# Fitting a minibinder to 5-formyltetrahydrofolate cyclo-ligase

A methionine sits in a loop of 5-formyltetrahydrofolate cyclo-ligase from Burkholderiales, offering a flexible, greasy side chain. Two helices of a 72-residue minibinder met around it in the starting design. All structures and binding effects described here were computed from models, not measured.

Target sequence: MRKALLAARRALPDTTRAGWDAVIAQRLLDWCAQENVKELGVYWPLHGEPDLHGAYVQLAARGVALSLPVVLEKHAPLAFSDWTPGEPMVKDGMGVAVPARLRLRPAPATLLVPCLGFNEERYRLGYGGGYYDRTLEHAPRPRTLGVAYGCLKASFASGTYDIALDHVVTEGDLY

Starting binder: NNEILDDFEMPDLKLETIEDYAEEYGFTEEQHADFYSEFRFSFAEYGADVTNEDQLLEFMREVLEEFLEENQ

A model of the two together, with the target as the first chain:
């Protein structure tokens, strides 16, 4: 299933992505305002993921404390670093950018979760590394907003111990 | 300095190749996560000289061979 979803996402035209990214970005901004989000763990987009950097800049300007996930240990929950848009960055082995100077902090109260796929019950299909899953098993659990394009909604069964996302935002809906 | 930037990250090829290996070798969910992490750290440490698709696939195959030896 992951291969089919990766291929479908890669096949999206650049102009379609740009339009959908703008809609998702606006939905994220509206949701953060409505939910009074004060701190938000965001994600650095891999190629093909929704690029929400414009929204991140606006959230930072509103005083929302942003952080990025950092993979520090194999098979562990994500660490998080404070992040200011525009600071120096380095890329990890998957091409995900992280701050060149880490300022580690506890998991934020609210977390964006990039989804390769999601289902009707808001269970997420990720890339298979398990880092977000391990992070969400910890208490206190962050409030989650999944991010995906609507065409990556799929039918699949969740595992017994999977944790559904609280919401998922796409260009078409907020679930 | 300027020549090592950029386009080469190819995260889709990395992710698709991991799925291909998981299918071919029948990885469990744990083995999939183990290999994903092993590749991610190995490439961060040793991947600087990888500059094209063929070299990436060769690098990933070497990581796979070591992984299979260690996980028997």
């Amino acid at each position: 299933m992951r291969k089919a979803l990766l291929a479908a996402r890669r096949a999206l035209p650049d102009t379609t992505r740009a339009g959908w990214d703008a809609v998702i970005a606006q939905r994220l901004l509206d949701w953060c305002a409505q939910e009074n989000v004060k701190e938000l763990g965001v994600y650095w987009p891999l190629h093909g993921e929704p690029d929400l950097h414009g929204a991140y800049v606006q959230l930072a300007a509103r005083g929302v404390a942003l952080s990025l996930p950092v993979v520090l240990e194999k098979h562990a929950p994500l660490a998080f670093s404070d992040w200011t848009p525009g600071e120096p960055m380095v890329k990890d082995g998957m091409g995900v950018a992280v701050p060149a100077r880490l300022r580690l902090r506890p998991a934020p109260a609210t977390l964006l979760v990039p989804c390769l796929g999601f289902n009707e019950e808001r269970y997420r299909l990720g890339y298979g590394g398990g880092y977000y899953d391990r992070t969400l098993e910890h208490a206190p659990r962050p409030r989650t907003l999944g991010v995906a394009y609507g065409c990556l909604k799929a039918s699949f069964a969740s595992g017994t111990y999977d944790i559904a996302l609280d919401h998922v935002v796409t260009e078409g809906d907020l679930y | 300095n300027n020549e090592i930037l950029d386009d080469f990250e190819m995260p889709d090829l990395k992710l698709e190749t991991i799925e291909d290996y998981a299918e071919e070798y029948g990885f469990t969910e744990e083995q999939h996560a183990d290999f994903y992490s092993e590749f991610r750290f190995s490439f961060a440490e040793y991947g600087a000289d990888v500059t094209n698709e063929d070299q990436l696939l060769e690098f990933m195959r070497e990581v796979l061979e070591e992984f299979l030896e260690e996980n028997q």

That methionine is the target's Met94. Each variant below changed only the binder and was compared with the baseline, the best design up to that point.

## 1. Pro11→Ala

In terms of predicted binding, Pro11→Ala was an improvement over the baseline, and it was kept. Both residues rested against the target's Leu46. Alanine suits a helix better than proline does, so it may have helped the first helix settle. Nearby, the binder's Asp7 gained a salt bridge to target Lys91.

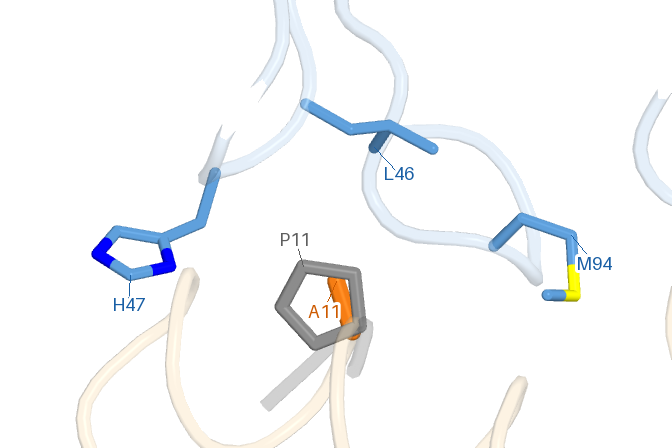
Pro11→Ala near target Leu46, His47 and Met94, with the old side chain gray, the new one orange and target residues blue. Each close-up shows one of several predicted models, with close polar atoms joined by dashes; the discussion ignores those that don't recur across predictions.

## 2. Tyr21→Phe and Arg40→Phe

The computed effect of Tyr21→Phe with Arg40→Phe was strongly favorable for binding, and both joined the baseline. Position 21 had no stable contact either way. In the second helix, Phe40 gave up arginine's salt bridge to target Asp92 and lay against Val71, Asp92, Gly93 and Met94. A ring plausibly suited this largely nonpolar patch, though neither mutation was tested alone.

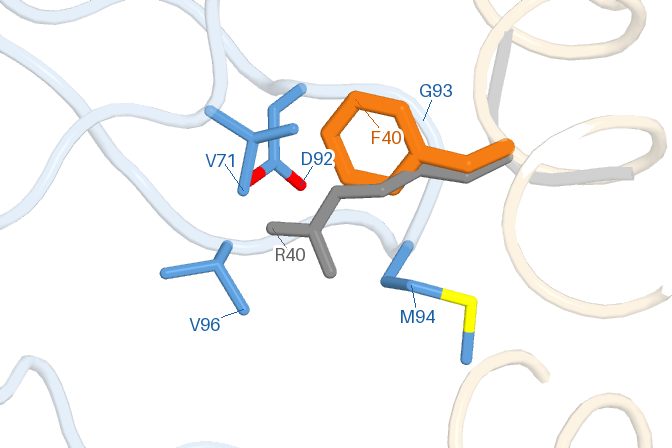
Arg40→Phe among target Val71, Asp92, Gly93 and Met94.

## 3. Asp12→Ser, Glu23→Gln and Phe43→Thr

The modelled verdict on Asp12→Ser, Glu23→Gln and Phe43→Thr was that binding worsened greatly, so the baseline stood. Neutral Gln23 lost the salt bridge to target Lys3, and the smaller Thr43 no longer reached target Gly93. Position 12 only grazed the target before and after. Either lost contact could have mattered.

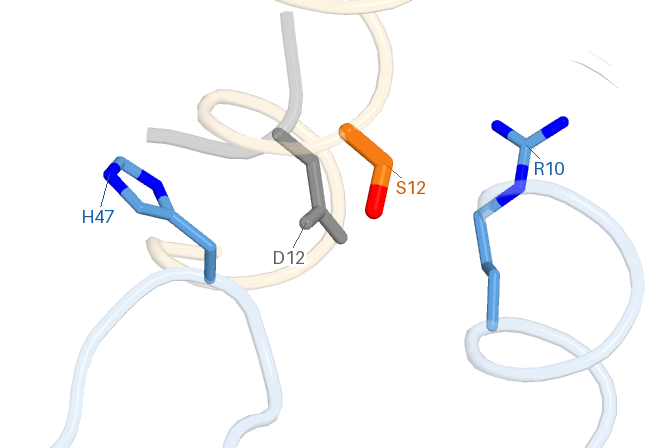
Asp12→Ser beside target Arg10 and His47.

## 4. Glu19→Ile, Gln31→Glu and Ala44→Glu

Together, Glu19→Ile, Gln31→Glu and Ala44→Glu seemed to enhance predicted affinity, and all were carried forward. Like the glutamate before it, Ile19 in the first helix leaned on target Arg2 and Lys3, whose hydrocarbon stems can suit a nonpolar partner. Glu44 reached target Asp92 and hydrogen-bonded to the Gly93 backbone, while position 31 stayed off the interface. The individual contributions were not separated.

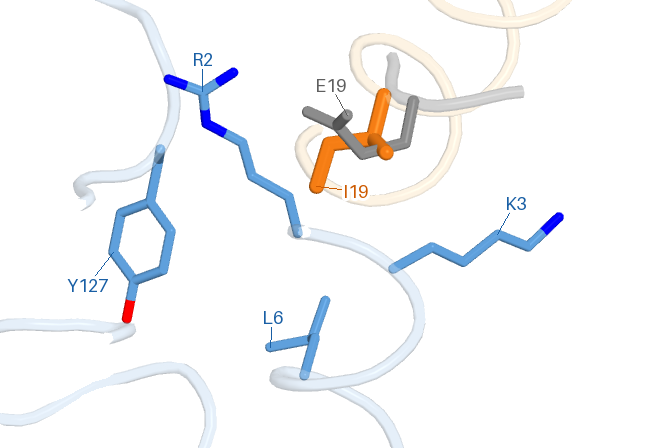
Glu19→Ile near target Arg2, Lys3, Leu6 and Tyr127.

## 5. Ile19→Glu and Phe40→Arg

For predicted binding, Ile19→Glu with Phe40→Arg was a large step backward, and both reversions were dropped. Glu19 touched target Arg2 but no longer Lys3. Arg40 recovered its salt bridge to target Asp92, yet that did not rescue the pair. This suggested a preference for a hydrophobic side chain at one or both positions.

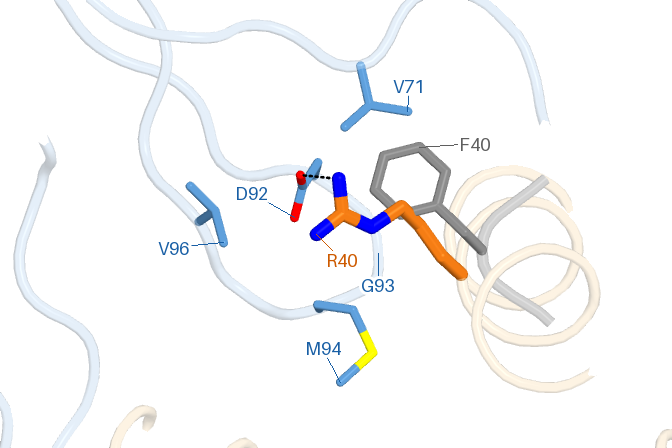
Phe40→Arg among target Val71, Asp92, Gly93 and Met94.

## 6. Phe40→Trp

Phe40→Trp had an unfavorable effect on computed binding, so phenylalanine stayed. Tryptophan kept the same target partners and also reached Tyr131, but the binder's Tyr36 lost its own contact with that residue. The larger ring may have crowded a neighbor that was already well placed.

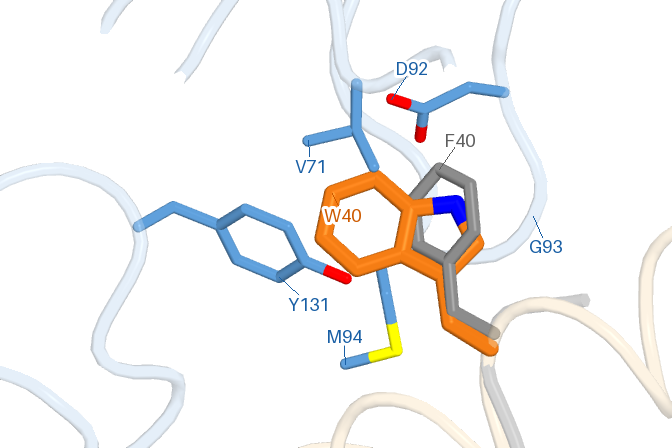
Phe40→Trp with target Val71, Asp92, Met94 and Tyr131.

## 7. Phe8→Asp, Glu44→Ala and Glu62→Arg

With Phe8→Asp, Glu44→Ala and Glu62→Arg in the binder, predicted binding held roughly steady, and none was adopted. Asp8 only brushed target Leu46, where phenylalanine had packed, and Ala44 lost the hydrogen bond to target Gly93. Position 62, in the third helix, made no lasting contact. Unless the effects cancelled, Phe8 and Glu44 were dispensable, hinting that Ile19 mattered more in variant 4.

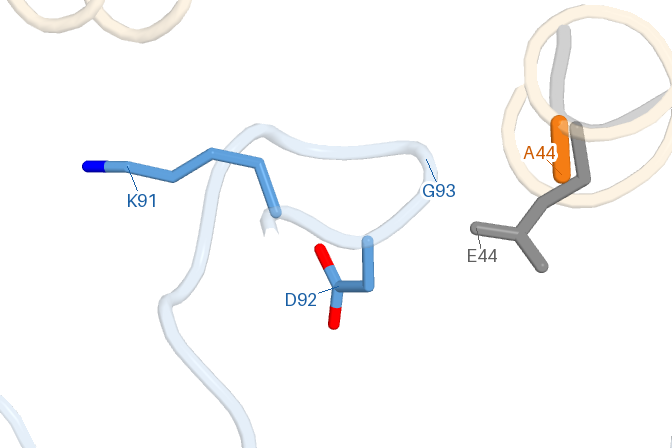
Glu44→Ala beside target Lys91, Asp92 and Gly93.

## 8. Glu38→Asp

Glu38→Asp seemed to leave predicted affinity intact, and the baseline was unchanged. The shorter acid in the second helix still formed a salt bridge with target Lys74, whose flexible side chain could presumably accommodate either length.

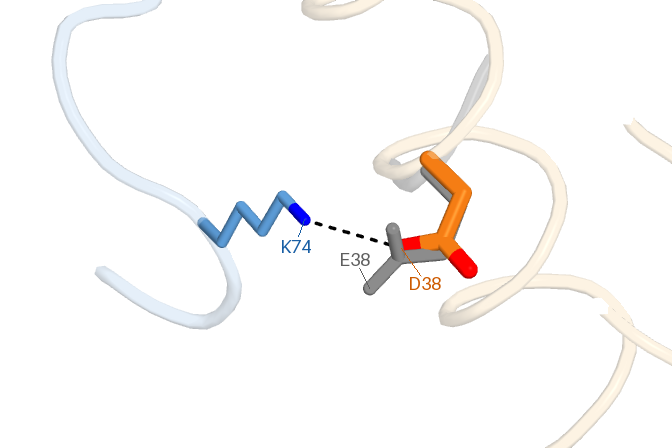
Glu38→Asp next to target Lys74.

## 9. Lys14→His and Ile19→Val

In terms of modelled binding, Lys14→His with Ile19→Val fell far behind the baseline and was discarded. At position 14, the hydrogen bond to the target's backbone moved from Gly93 to Met94. Val19 added a contact with target Leu6, while the binder's Leu15 lost that contact and its Asp12 lost a hydrogen bond to target His47. Either mutation may have shifted the first helix.

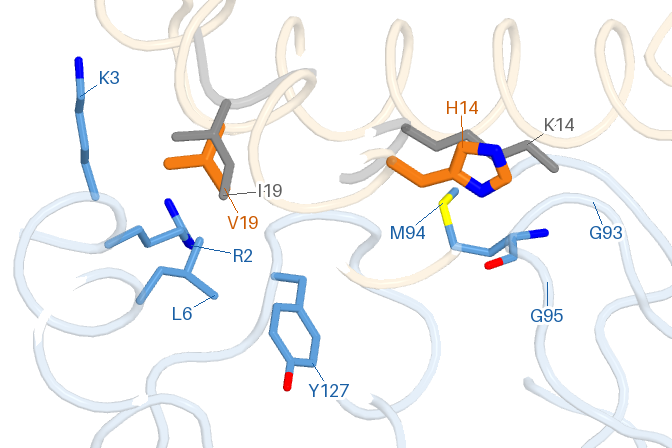
Lys14→His and Ile19→Val near target Arg2, Lys3, Leu6, Gly93 and Met94.

## 10. Glu16→Leu and Phe43→Trp

The expected effect of Glu16→Leu with Phe43→Trp was about neutral for binding, and neither was retained. Leu16 surrendered a salt bridge to target Arg10 and only skimmed Leu6, while Trp43 covered target Gly93 as phenylalanine had. The binder's Asp12 also paired with Arg10, perhaps making a second acid unnecessary.

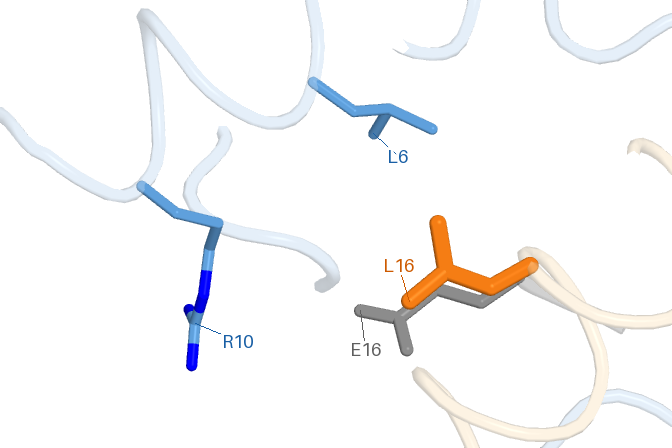
Glu16→Leu near target Leu6 and Arg10.

## 11. Glu29→Ser

For Glu29→Ser, the computed verdict was weaker binding, so glutamate remained. From the second helix, Glu29 had formed a salt bridge with target Arg2, whereas short, uncharged serine found no stable partner. Losing that charge pair was the likeliest cause, although packing along the first helix also changed.

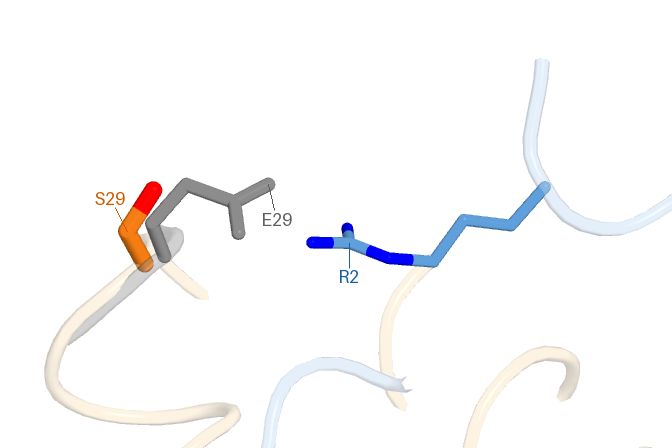
Glu29→Ser beside target Arg2.

## 12. Asp12→Thr and Ala33→Leu

Asp12→Thr with Ala33→Leu appeared to diminish predicted affinity, and the pair was set aside. Thr12 lost aspartate's salt bridge to target Arg10 and its hydrogen bond to His47. Leu33 kept a backbone hydrogen bond to target Gly128 and spread across Gly128, Gly129 and Gly130. The lost polar contacts may have outweighed that packing, or leucine may have fitted the loop poorly.

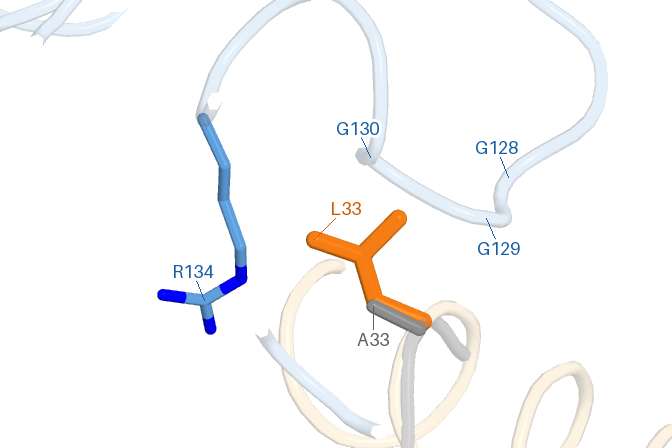
Ala33→Leu near target Gly128, Gly129, Gly130 and Arg134.

## 13. Asp7→Leu, Ile19→Val and Phe40→Asp

In predicted binding, Asp7→Leu, Ile19→Val and Phe40→Asp were a major step back, and none was kept. Leu7 settled against target Lys91, and Val19 again reached target Leu6. Asp40 hydrogen-bonded to the target's backbone but put a negative charge close to its Asp92. Repulsion and loss of the ring were plausible causes, though Val19 had also been present in variant 9.

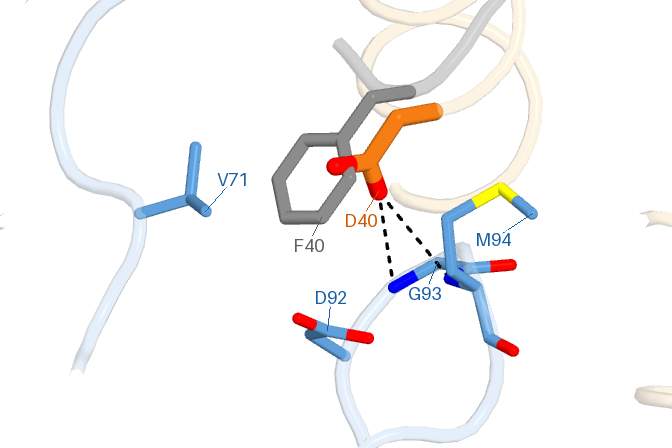
Phe40→Asp among target Val71, Asp92, Gly93 and Met94.

## 14. Glu38→Gln

Glu38→Gln was essentially neutral for modelled binding, and the baseline stood. Glutamine lost the salt bridge to target Lys74, leaving only a glancing contact. That charge pair apparently added little, as can happen when water competes for both partners.

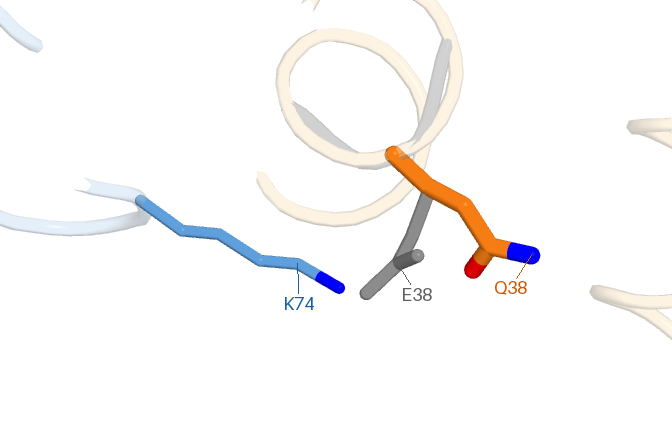
Glu38→Gln next to target Lys74.

## 15. Asp12→Thr, Glu23→Tyr and Phe39→Leu

The verdict on Asp12→Thr, Glu23→Tyr and Phe39→Leu was much poorer predicted binding, and all were rejected. In the baseline, Asp12 had engaged target Arg10 and His47, Glu23 had touched target Lys3, and Phe39 had rested on target Met94. The variant could not be placed reliably on the target, so no new contacts were available to explain the drop.

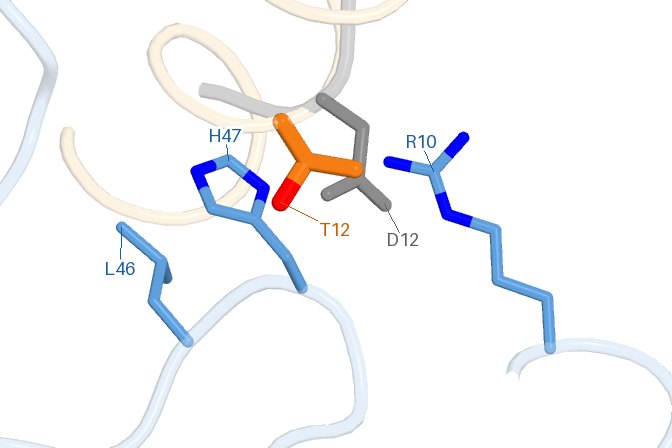
Asp12→Thr, laid onto the baseline's pose, near target Arg10, Leu46 and His47.

## The resulting design

The best design was variant 4, carrying Pro11→Ala, Glu19→Ile, Tyr21→Phe, Gln31→Glu, Arg40→Phe and Ala44→Glu. It was predicted to bind far better than the start, with a confidently modelled interface.

Final binder: NNEILDDFEMADLKLETIIDFAEEYGFTEEEHADFYSEFFFSFEEYGADVTNEDQLLEFMREVLEEFLEENQ

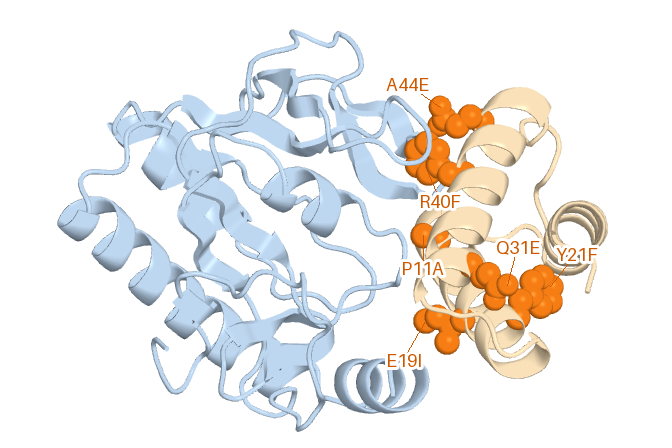
The final complex, with the target pale blue, the binder pale orange and side chains that differ from the start as orange spheres.

## What this target wants from a binder

The predictions favored a hydrophobic center, with the binder's Ile18, Tyr36, Phe39 and Phe40 gathered around target Met94, and its Phe41 on the target loop from Val71 to Lys74. Phenylalanine was the best residue tried at position 40. Tryptophan did worse alone, and variants introducing arginine or aspartate there did far worse. In the first helix, the models preferred alanine to proline at 11. They also supported keeping Ile19 and Lys14, though only through combined mutations.

Around that center, the predictions favored particular binder acids facing the target's basic helix: most clearly Glu29 opposite Arg2, and probably Asp12 opposite Arg10. Binder position 38 tolerated a shorter or neutral side chain, and positions 8, 16 and 44 looked permissive in combinations. By these predictions, the changes to avoid are extra bulk or charge at 40, proline at 11, and removal of the acids at 29 and probably 12.